The starting design is a nanobody modelled against the anti-anti-sigma factor of Azoarcus. Its CDR2 runs alongside an exposed strand of the target, while CDR1, CDR3 and part of the framework rest against a neighbouring helix. Every structure and every effect on binding described here comes from computation, not from experiment.

Target sequence: MSHPADTDQPDAEDRLRVALTGDVDIYAAETLKAQLLDQLLRTRVLELDLAEVSLIDTAGMQILVLLKRTAEREGRELRLSQHSATAAEAIQFLGLGPFFGDPLPIQPQWT

Starting nanobody: DVQLVESGGGLVQPGGSLRLSCAASESSLKDPAMAWYRQGPGEQRELVAVIIKKSMSIYADSVKGRFTISRDNAKNMVYLLMSNLRPEDTAVYYCNRVPSGPWGQGTQVTVSS

This is the structural model for those sequences.
């Protein structure tokens, strides 16, 4: 007889993807924290599309670090994707690539 | 008492456009972050878009590229321009302040051929 369906059947809350547009900075930090923590706690996987991020300052990076630590503590997953050059550079400059664990665009090898 | 009044909903064909408006009854909230949510039949309320101060926005992936959130602080208005509407966009749309403030009454958007 036929096998049960083996296609994915994700629940509506298994994965959320949101796009961030503009500056992830101190002026956005409280709202970003509130909104993205809420979304993170509603799903097993939260993906942040960073393609249109124009700036990440220290406060913005701290919010992303908080989200990653919260995801790990709560048994959830945070994924960063589609990094703009500016977003990738900020993560690489601070040595946070291994901490987040998402692929980053390749940088030139020289300094 | 801060009240939020959503308007601009209606019946529209797939591919159509609508602009939703959110009026705040009080102007004392200097440049608050504002959000649109929606709730479809039998579904949970979900985030649609957030606008933060000068140039930061958040969009649900399902609406990115089709919806644009904007604001006019002089008029205490927040807008959601919806284009290329699809049947799955059918929902009651709510605006709210961030972090969560009082909810408005919502405005119904129905996309049907």
């Amino acid at each position: 007889m036929s096998h049960p369906a083996d296609t994915d059947q994700p629940d509506a809350e298994d994965r959320l993807r949101v796009a961030l547009t503009g500056d992830v900075d101190i002026y956005a930090a409280e709202t970003l924290k509130a909104q993205l923590l809420d979304q993170l706690l509603r799903t097993r996987v939260l993906e942040l599309d960073l393609a249109e991020v124009s700036l990440i300052d220290t406060a913005g990076m701290q919010i992303l670090v908080l989200l990653k630590r919260t995801a790990e503590r709560e048994g959830r997953e945070l994924r960063l994707s589609q990094h703009s050059a500016t977003a990738a550079e900020a993560i690489q400059f601070l040595g946070l690539g291994p901490f987040f664990g998402d692929p980053l665009p390749i940088q030139p090898q020289w300094t | 008492d801060v009240q939020l009044v959503e308007s601009g909903g209606g019946l529209v064909q797939p591919g159509g456009s609508l602009r939703l408006s959110c009026a705040a009854s009080e102007s004392s909230l200097k440049d608050p972050a504002m959000a649109w949510y929606r709730q479809g039949p039998g579904e949970q309320r979900e985030l649609v878009a957030v606008i933060i101060k000068k140039s930061m926005s958040i969009y649900a992936d399902s609406v990115k590229g089709r919806f644009t959130i904007s604001r006019d602080n002089a008029k205490n208005m927040v807008y959601l321009l919806m284009s290329n509407l699809r049947p799955e966009d059918t929902a009651v749309y709510y605006c709210n302040r961030v972090p969560s403030g009082p909810w408005g009454q919502g405005t119904q958007v129905t996309v049907s051929s």

Numbering is sequential along each chain rather than by an antibody scheme. Binder S57, Y59 and D61 form backbone hydrogen bonds with target T21, A19 and R17, respectively, and binder M56 and I58 cover the hydrophobic surface around target L20. Along the helix, binder A33, I52 and V98 meet target T31. This design is the first baseline, and any variant that improves on the baseline replaces it.

Q: What does V98G do to affinity for the target?

A: It greatly raises predicted affinity and becomes the baseline. In CDR3, valine lay against target T31 and Q35, whereas glycine only grazes Q35. Elsewhere, binder R45 gains a backbone hydrogen bond to target R42, and binder M56 and P99 reach target L32 and A34, respectively. Removing the side chain may let the nanobody settle closer to the helix.

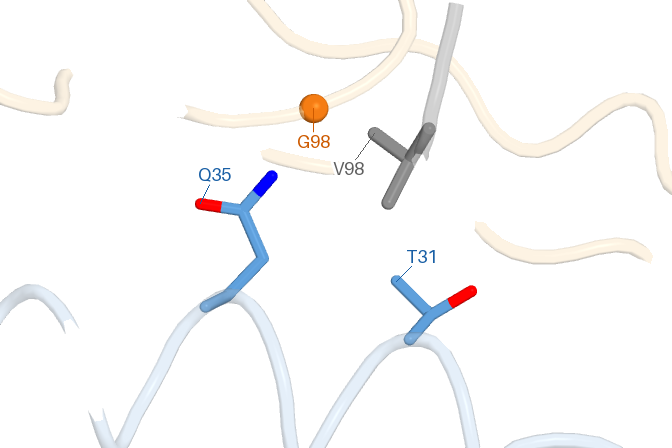
V98G beside target T31 and Q35, with the old side chain gray, the new residue orange and target residues blue. These views use one predicted model apiece and draw its polar contacts as dashes; the description keeps to bonds found in a majority of the models.

Q: How would I58R change the binder's engagement with the target?

A: Modelled engagement weakens sharply. This CDR2 isoleucine sits against target V18, L20 and L32, and with arginine no reliable pose emerges. A long, charged side chain probably suits that greasy patch poorly.

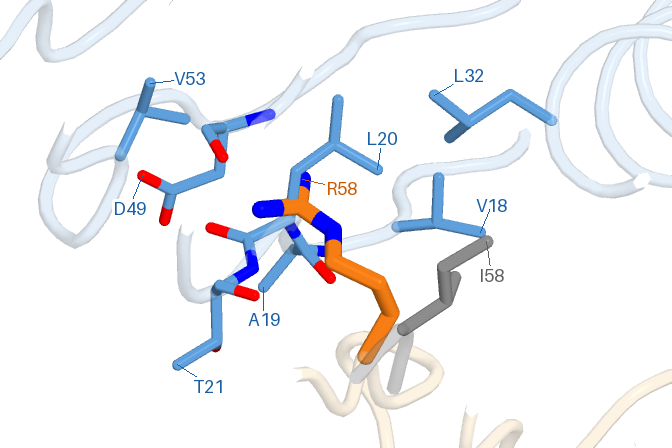
I58R laid onto the baseline's pose, near target V18, L20 and L32.

Q: Does M56L reduce the binder's affinity?

A: Yes, predicted affinity decreases. Leucine at this CDR2 position keeps target G22, V24 and L32 but trades L20 for D23. New contacts nearby, including a backbone bond from binder S55 to target D23, do not compensate, so methionine's longer reach may matter.

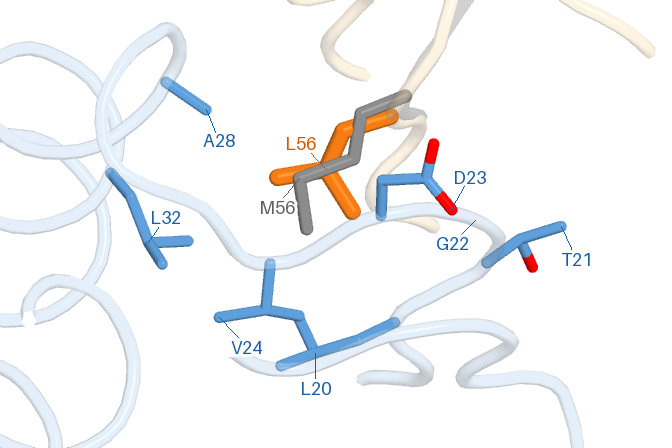
M56L among target L20, G22, D23, V24 and L32.

Q: Can you tell me whether P99Q/G101S damages the interface?

A: Yes, binding is predicted to suffer badly. In CDR3, P99 rested on target A34 and D38, while G101 had no stable contact. The variant cannot be placed with confidence, and neither substitution can be blamed alone.

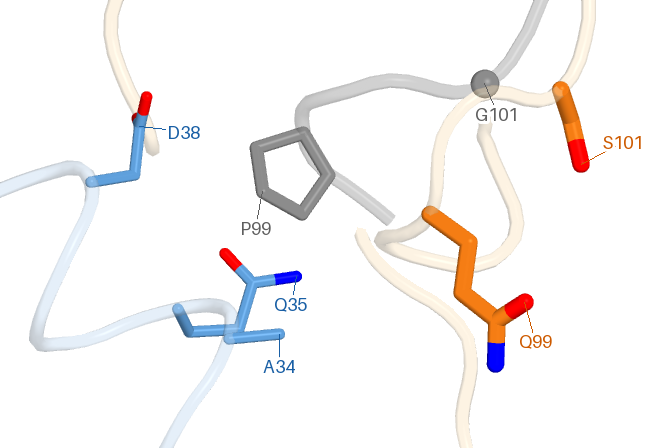
P99Q/G101S laid onto the baseline's pose, by target A34, Q35 and D38.

Q: What does K54Y do to affinity?

A: It greatly reduces computed affinity. The CDR2 lysine leans on target Y27, but tyrosine finds no lasting partner. A flexible, positively charged chain may lie against that ring more easily than a second ring does.

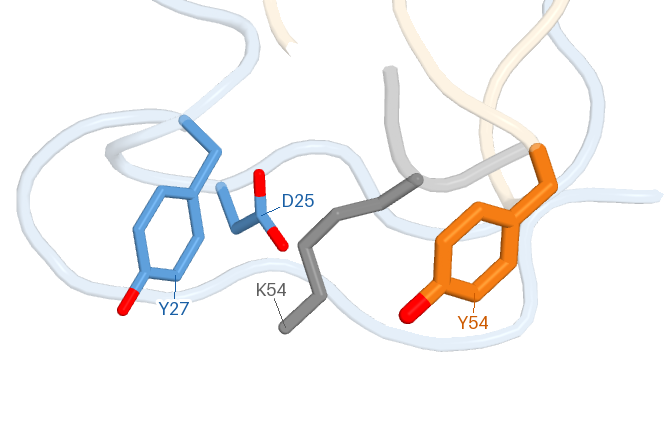
K54Y with target D25 and Y27.

Q: How would Y59A/P99S change engagement?

A: It weakens predicted engagement. In CDR2, alanine preserves the backbone bond to target A19, while in CDR3 serine gives up proline's contacts with target A34 and D38. Binder K53 picks up target Y27. The lost helix packing is a plausible cause, though the two substitutions are not separated.

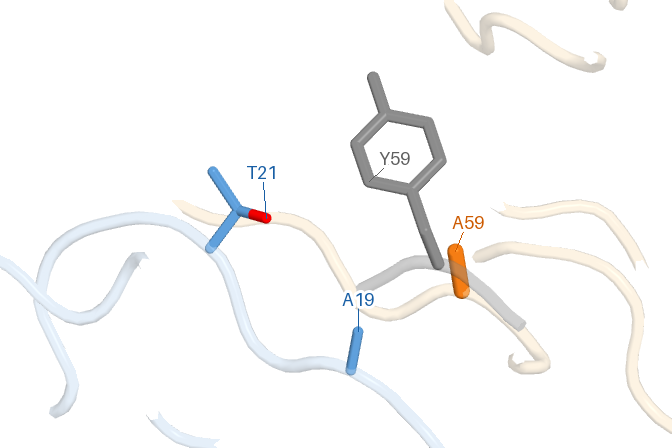
Y59A with target A19 and T21.

Q: Does D31H reduce affinity for the target?

A: Yes, modelled affinity drops. Neither residue at this CDR1 position holds a steady contact, although binder P99 loses touch with target A34. The local contacts do not explain the result.

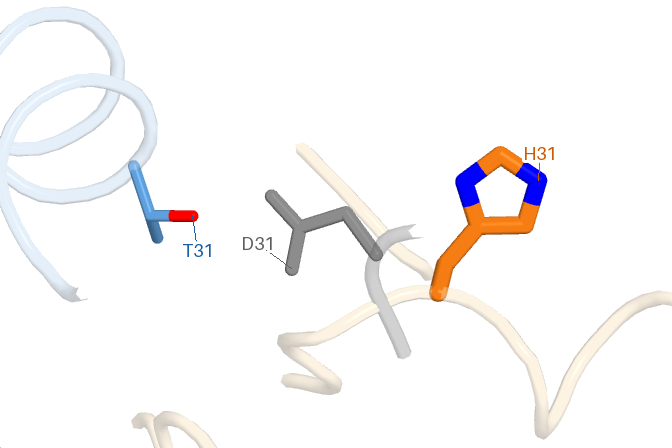
Binder substitution D31H near target T31.

Q: Would I58W damage the interface?

A: Yes, expected binding suffers severely. Isoleucine's fit against target V18, L20 and L32 gives way to an uncertain pose. Tryptophan is hydrophobic too, so its bulk is the likely problem.

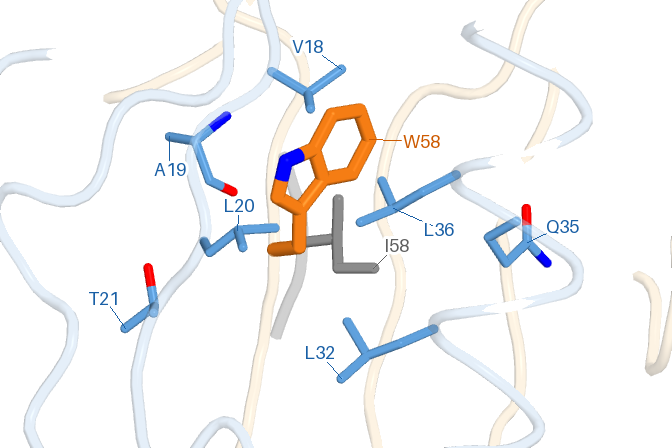
I58W laid onto the baseline's pose, near target V18, L20, L32 and L36.

Q: What happens to affinity with G98P?

A: Predicted affinity falls. Proline, like glycine, only brushes target Q35, but binder R45 loses its bond to target R42, and binder P99 leaves target A34. Both contacts arrived with glycine, suggesting that they depend on its small size or backbone freedom.

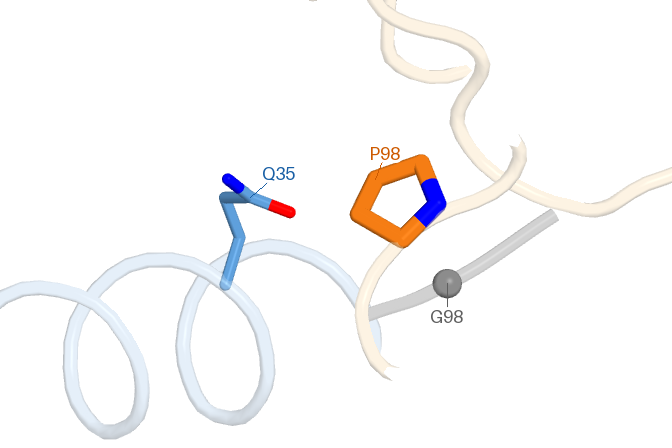
G98P beside target Q35.

Q: How would A33I alter engagement with the target?

A: It greatly weakens computed engagement. The CDR1 alanine sits against target T31, and the isoleucine variant has no dependable pose. There may be room for little more than a methyl group here.

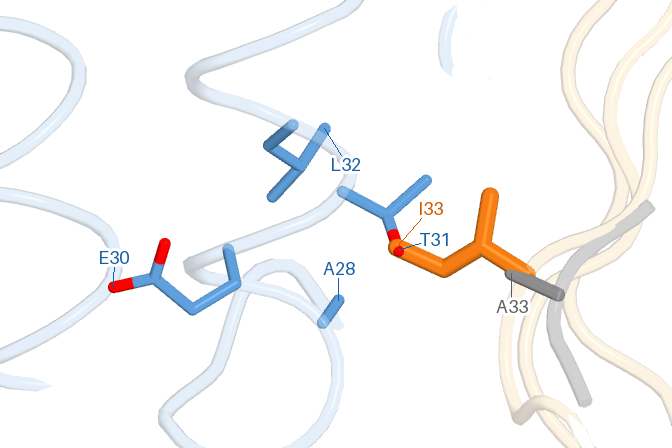
A33I laid onto the baseline's pose, near target A28, T31 and L32.

Q: Does I58L reduce the binder's affinity?

A: Yes, affinity is predicted to decrease. Leucine retains target V18 and L20 but exchanges L32 for L36. Binder I52 takes up target L32, and binder P99 loses target A34. Since leucine and isoleucine are isomers, the patch seems sensitive to shape as well as size.

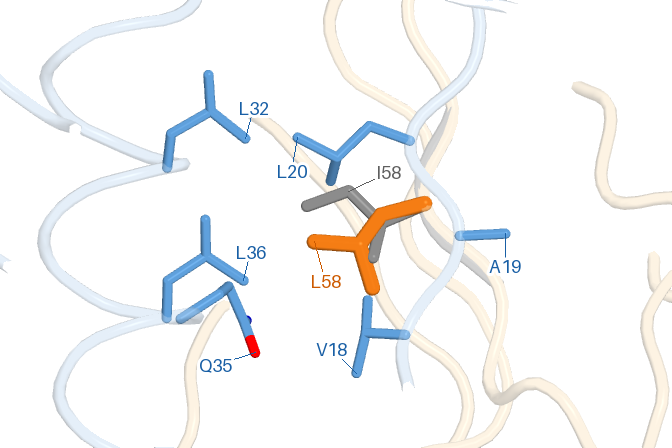
I58L among target V18, L20, L32 and L36.

Q: Can you tell me whether K54V/I58L harms the interface?

A: Yes, modelled binding suffers heavily. Leucine again shifts from target L32 to L36, valine lacks lysine's contact with target Y27, and binder M56 loses target V24. I58L alone costs less, which suggests that replacing K54 adds to the damage.

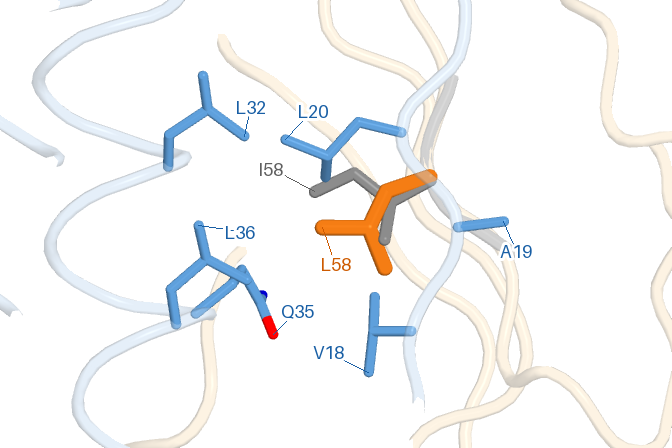
I58L with target V18, L20, L32 and L36.

Q: What does I58V/P99D do to affinity?

A: It sharply lowers predicted affinity. The original residues touch the target's hydrophobic patch and helix, but the variant yields no trustworthy pose. Valine may underfill the patch, and aspartate may repel target D38, though their shares are unknown.

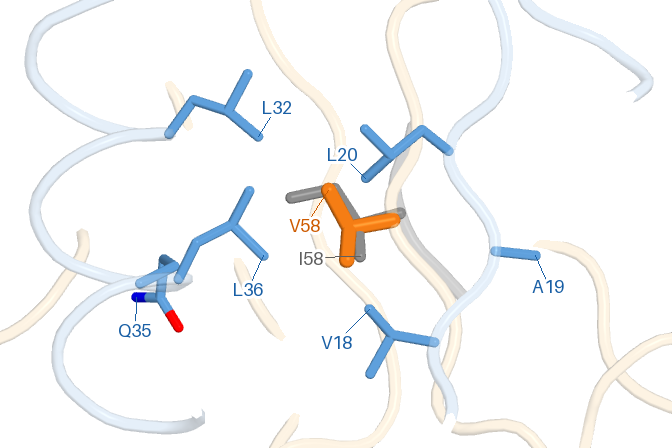
I58V near target V18, L20 and L32.

Q: How would S55K change engagement?

A: It strengthens predicted engagement and joins the baseline. In CDR2, serine scarcely reached target T21, whereas lysine makes both a backbone hydrogen bond and a salt bridge with target D23. The extended backbone pairing and complementary charge appear to outweigh binder M56 losing target L32.

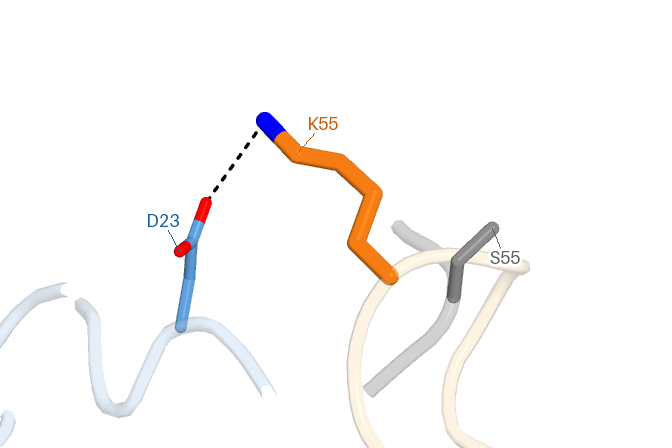
S55K beside target D23.

Q: Does P99T reduce affinity?

A: Yes, computed affinity decreases. Proline touches target D38 in this baseline, while threonine touches A34, Q35 and D38. More contacts need not mean a better interface, and a polar hydroxyl may be poorly accommodated here.

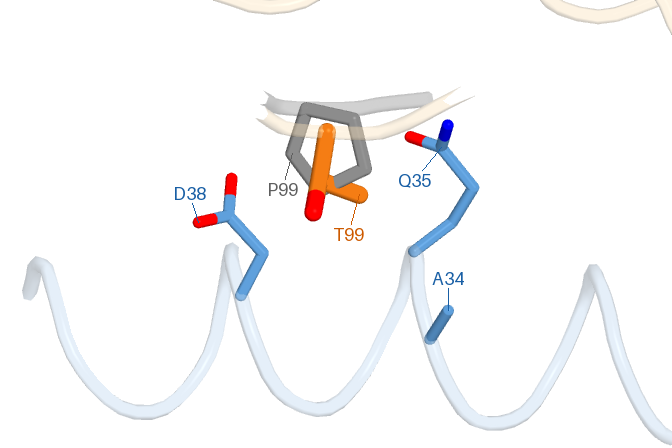
P99T with target A34, Q35 and D38.

Q: Would K55R/M56L damage the interface?

A: Yes, binding is expected to suffer. Arginine keeps the bonds to target D23, adds a salt bridge to D25 and lies against Y27. Leucine gains target L32 but loses L20 and D23. Despite other new contacts, binder A33 leaves target T31, and binder Y37 and R45 lose their hydrogen bonds to target Q35 and R42. M56L was unfavorable alone, so arginine's own effect is unclear.

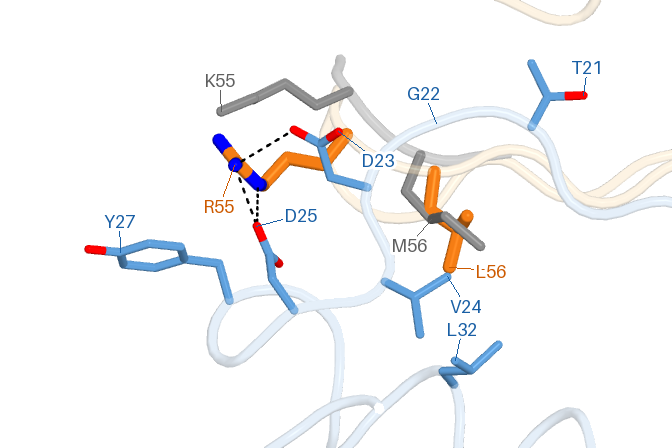
K55R/M56L among target D23, V24, D25, Y27 and L32.

Q: What does S57T/Y59W do to affinity for the target?

A: It raises predicted affinity, and both substitutions enter the baseline. These CDR2 positions keep their backbone bonds to target T21 and A19, while binder I58, between them, gains target L32 and L36. Threonine and tryptophan both suit strands, so together they may seat this segment better.

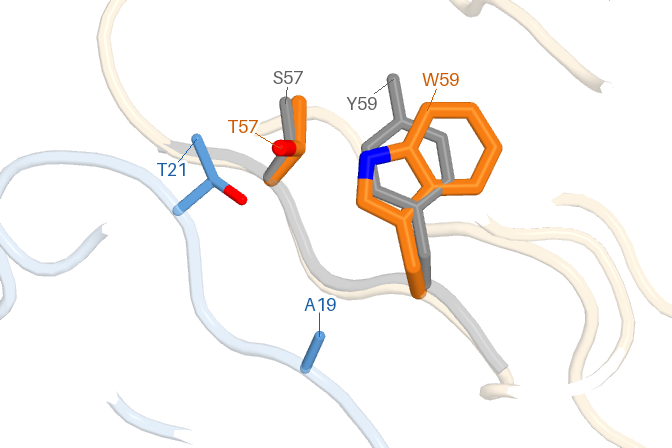
S57T/Y59W alongside target A19 and T21.

Q: How would I52V/K53T change the binder's engagement?

A: Modelled engagement strengthens, and the pair is carried forward. In CDR2, valine keeps isoleucine's contacts with target A28 and T31, while threonine nestles against target Y27 and A28, where lysine only skimmed Y27. Binder M56 trades target G22 for L32, and binder I58 lets go of target L36. The shorter side chains may jointly fit the start of the helix better.

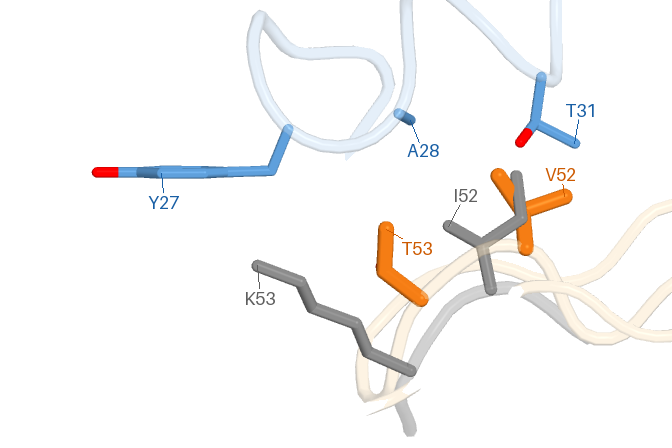
I52V/K53T with target Y27, A28 and T31.

Q: Does P99V reduce affinity for the target?

A: No, predicted affinity stays about the same, and the baseline keeps proline. Valine retains target A34 and D38 and adds Q35, to which binder G98 also gains a backbone hydrogen bond. A compact nonpolar residue seems sufficient here.

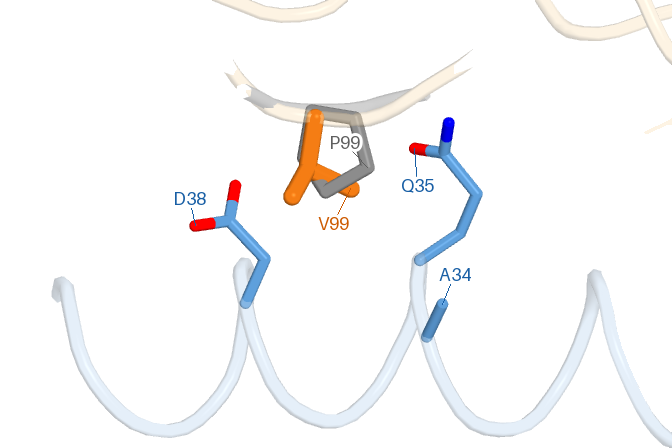
P99V beside target A34, Q35 and D38.

The best design carries I52V/K53T/S55K/S57T/Y59W/V98G. It is predicted to bind far better than the starting nanobody, and its interface is modelled with confidence.

Final nanobody: DVQLVESGGGLVQPGGSLRLSCAASESSLKDPAMAWYRQGPGEQRELVAVIVTKKMTIWADSVKGRFTISRDNAKNMVYLLMSNLRPEDTAVYYCNRGPSGPWGQGTQVTVSS

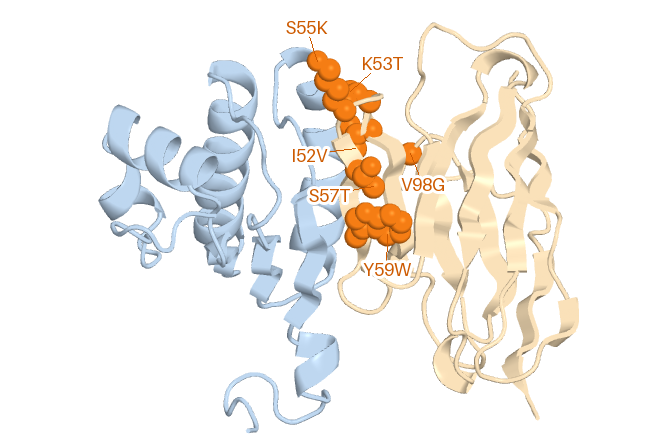
The whole final complex, with the target pale blue, the binder pale orange and side chains that differ from the start as orange spheres.

The predictions favor a binder that pairs its backbone with the target's exposed strand and adjoining loop, through binder positions 55, 57, 59 and 61. Lysine suits position 55, opposite target D23, and threonine and tryptophan work together at 57 and 59. The hydrophobic patch around target V18, L20 and L32 is best served by binder M56 and I58. Leucine at either position fares worse, and arginine or tryptophan at 58 far worse.

Along the target helix, the predictions favor compact binder residues: alanine at 33, valine and threonine together at 52 and 53, glycine at 98, and proline or valine at 99. They also favor retaining binder D31 and K54, although neither makes a steady contact in the final model. Extra bulk at 33 or 98 and polar replacements at 99 are best avoided.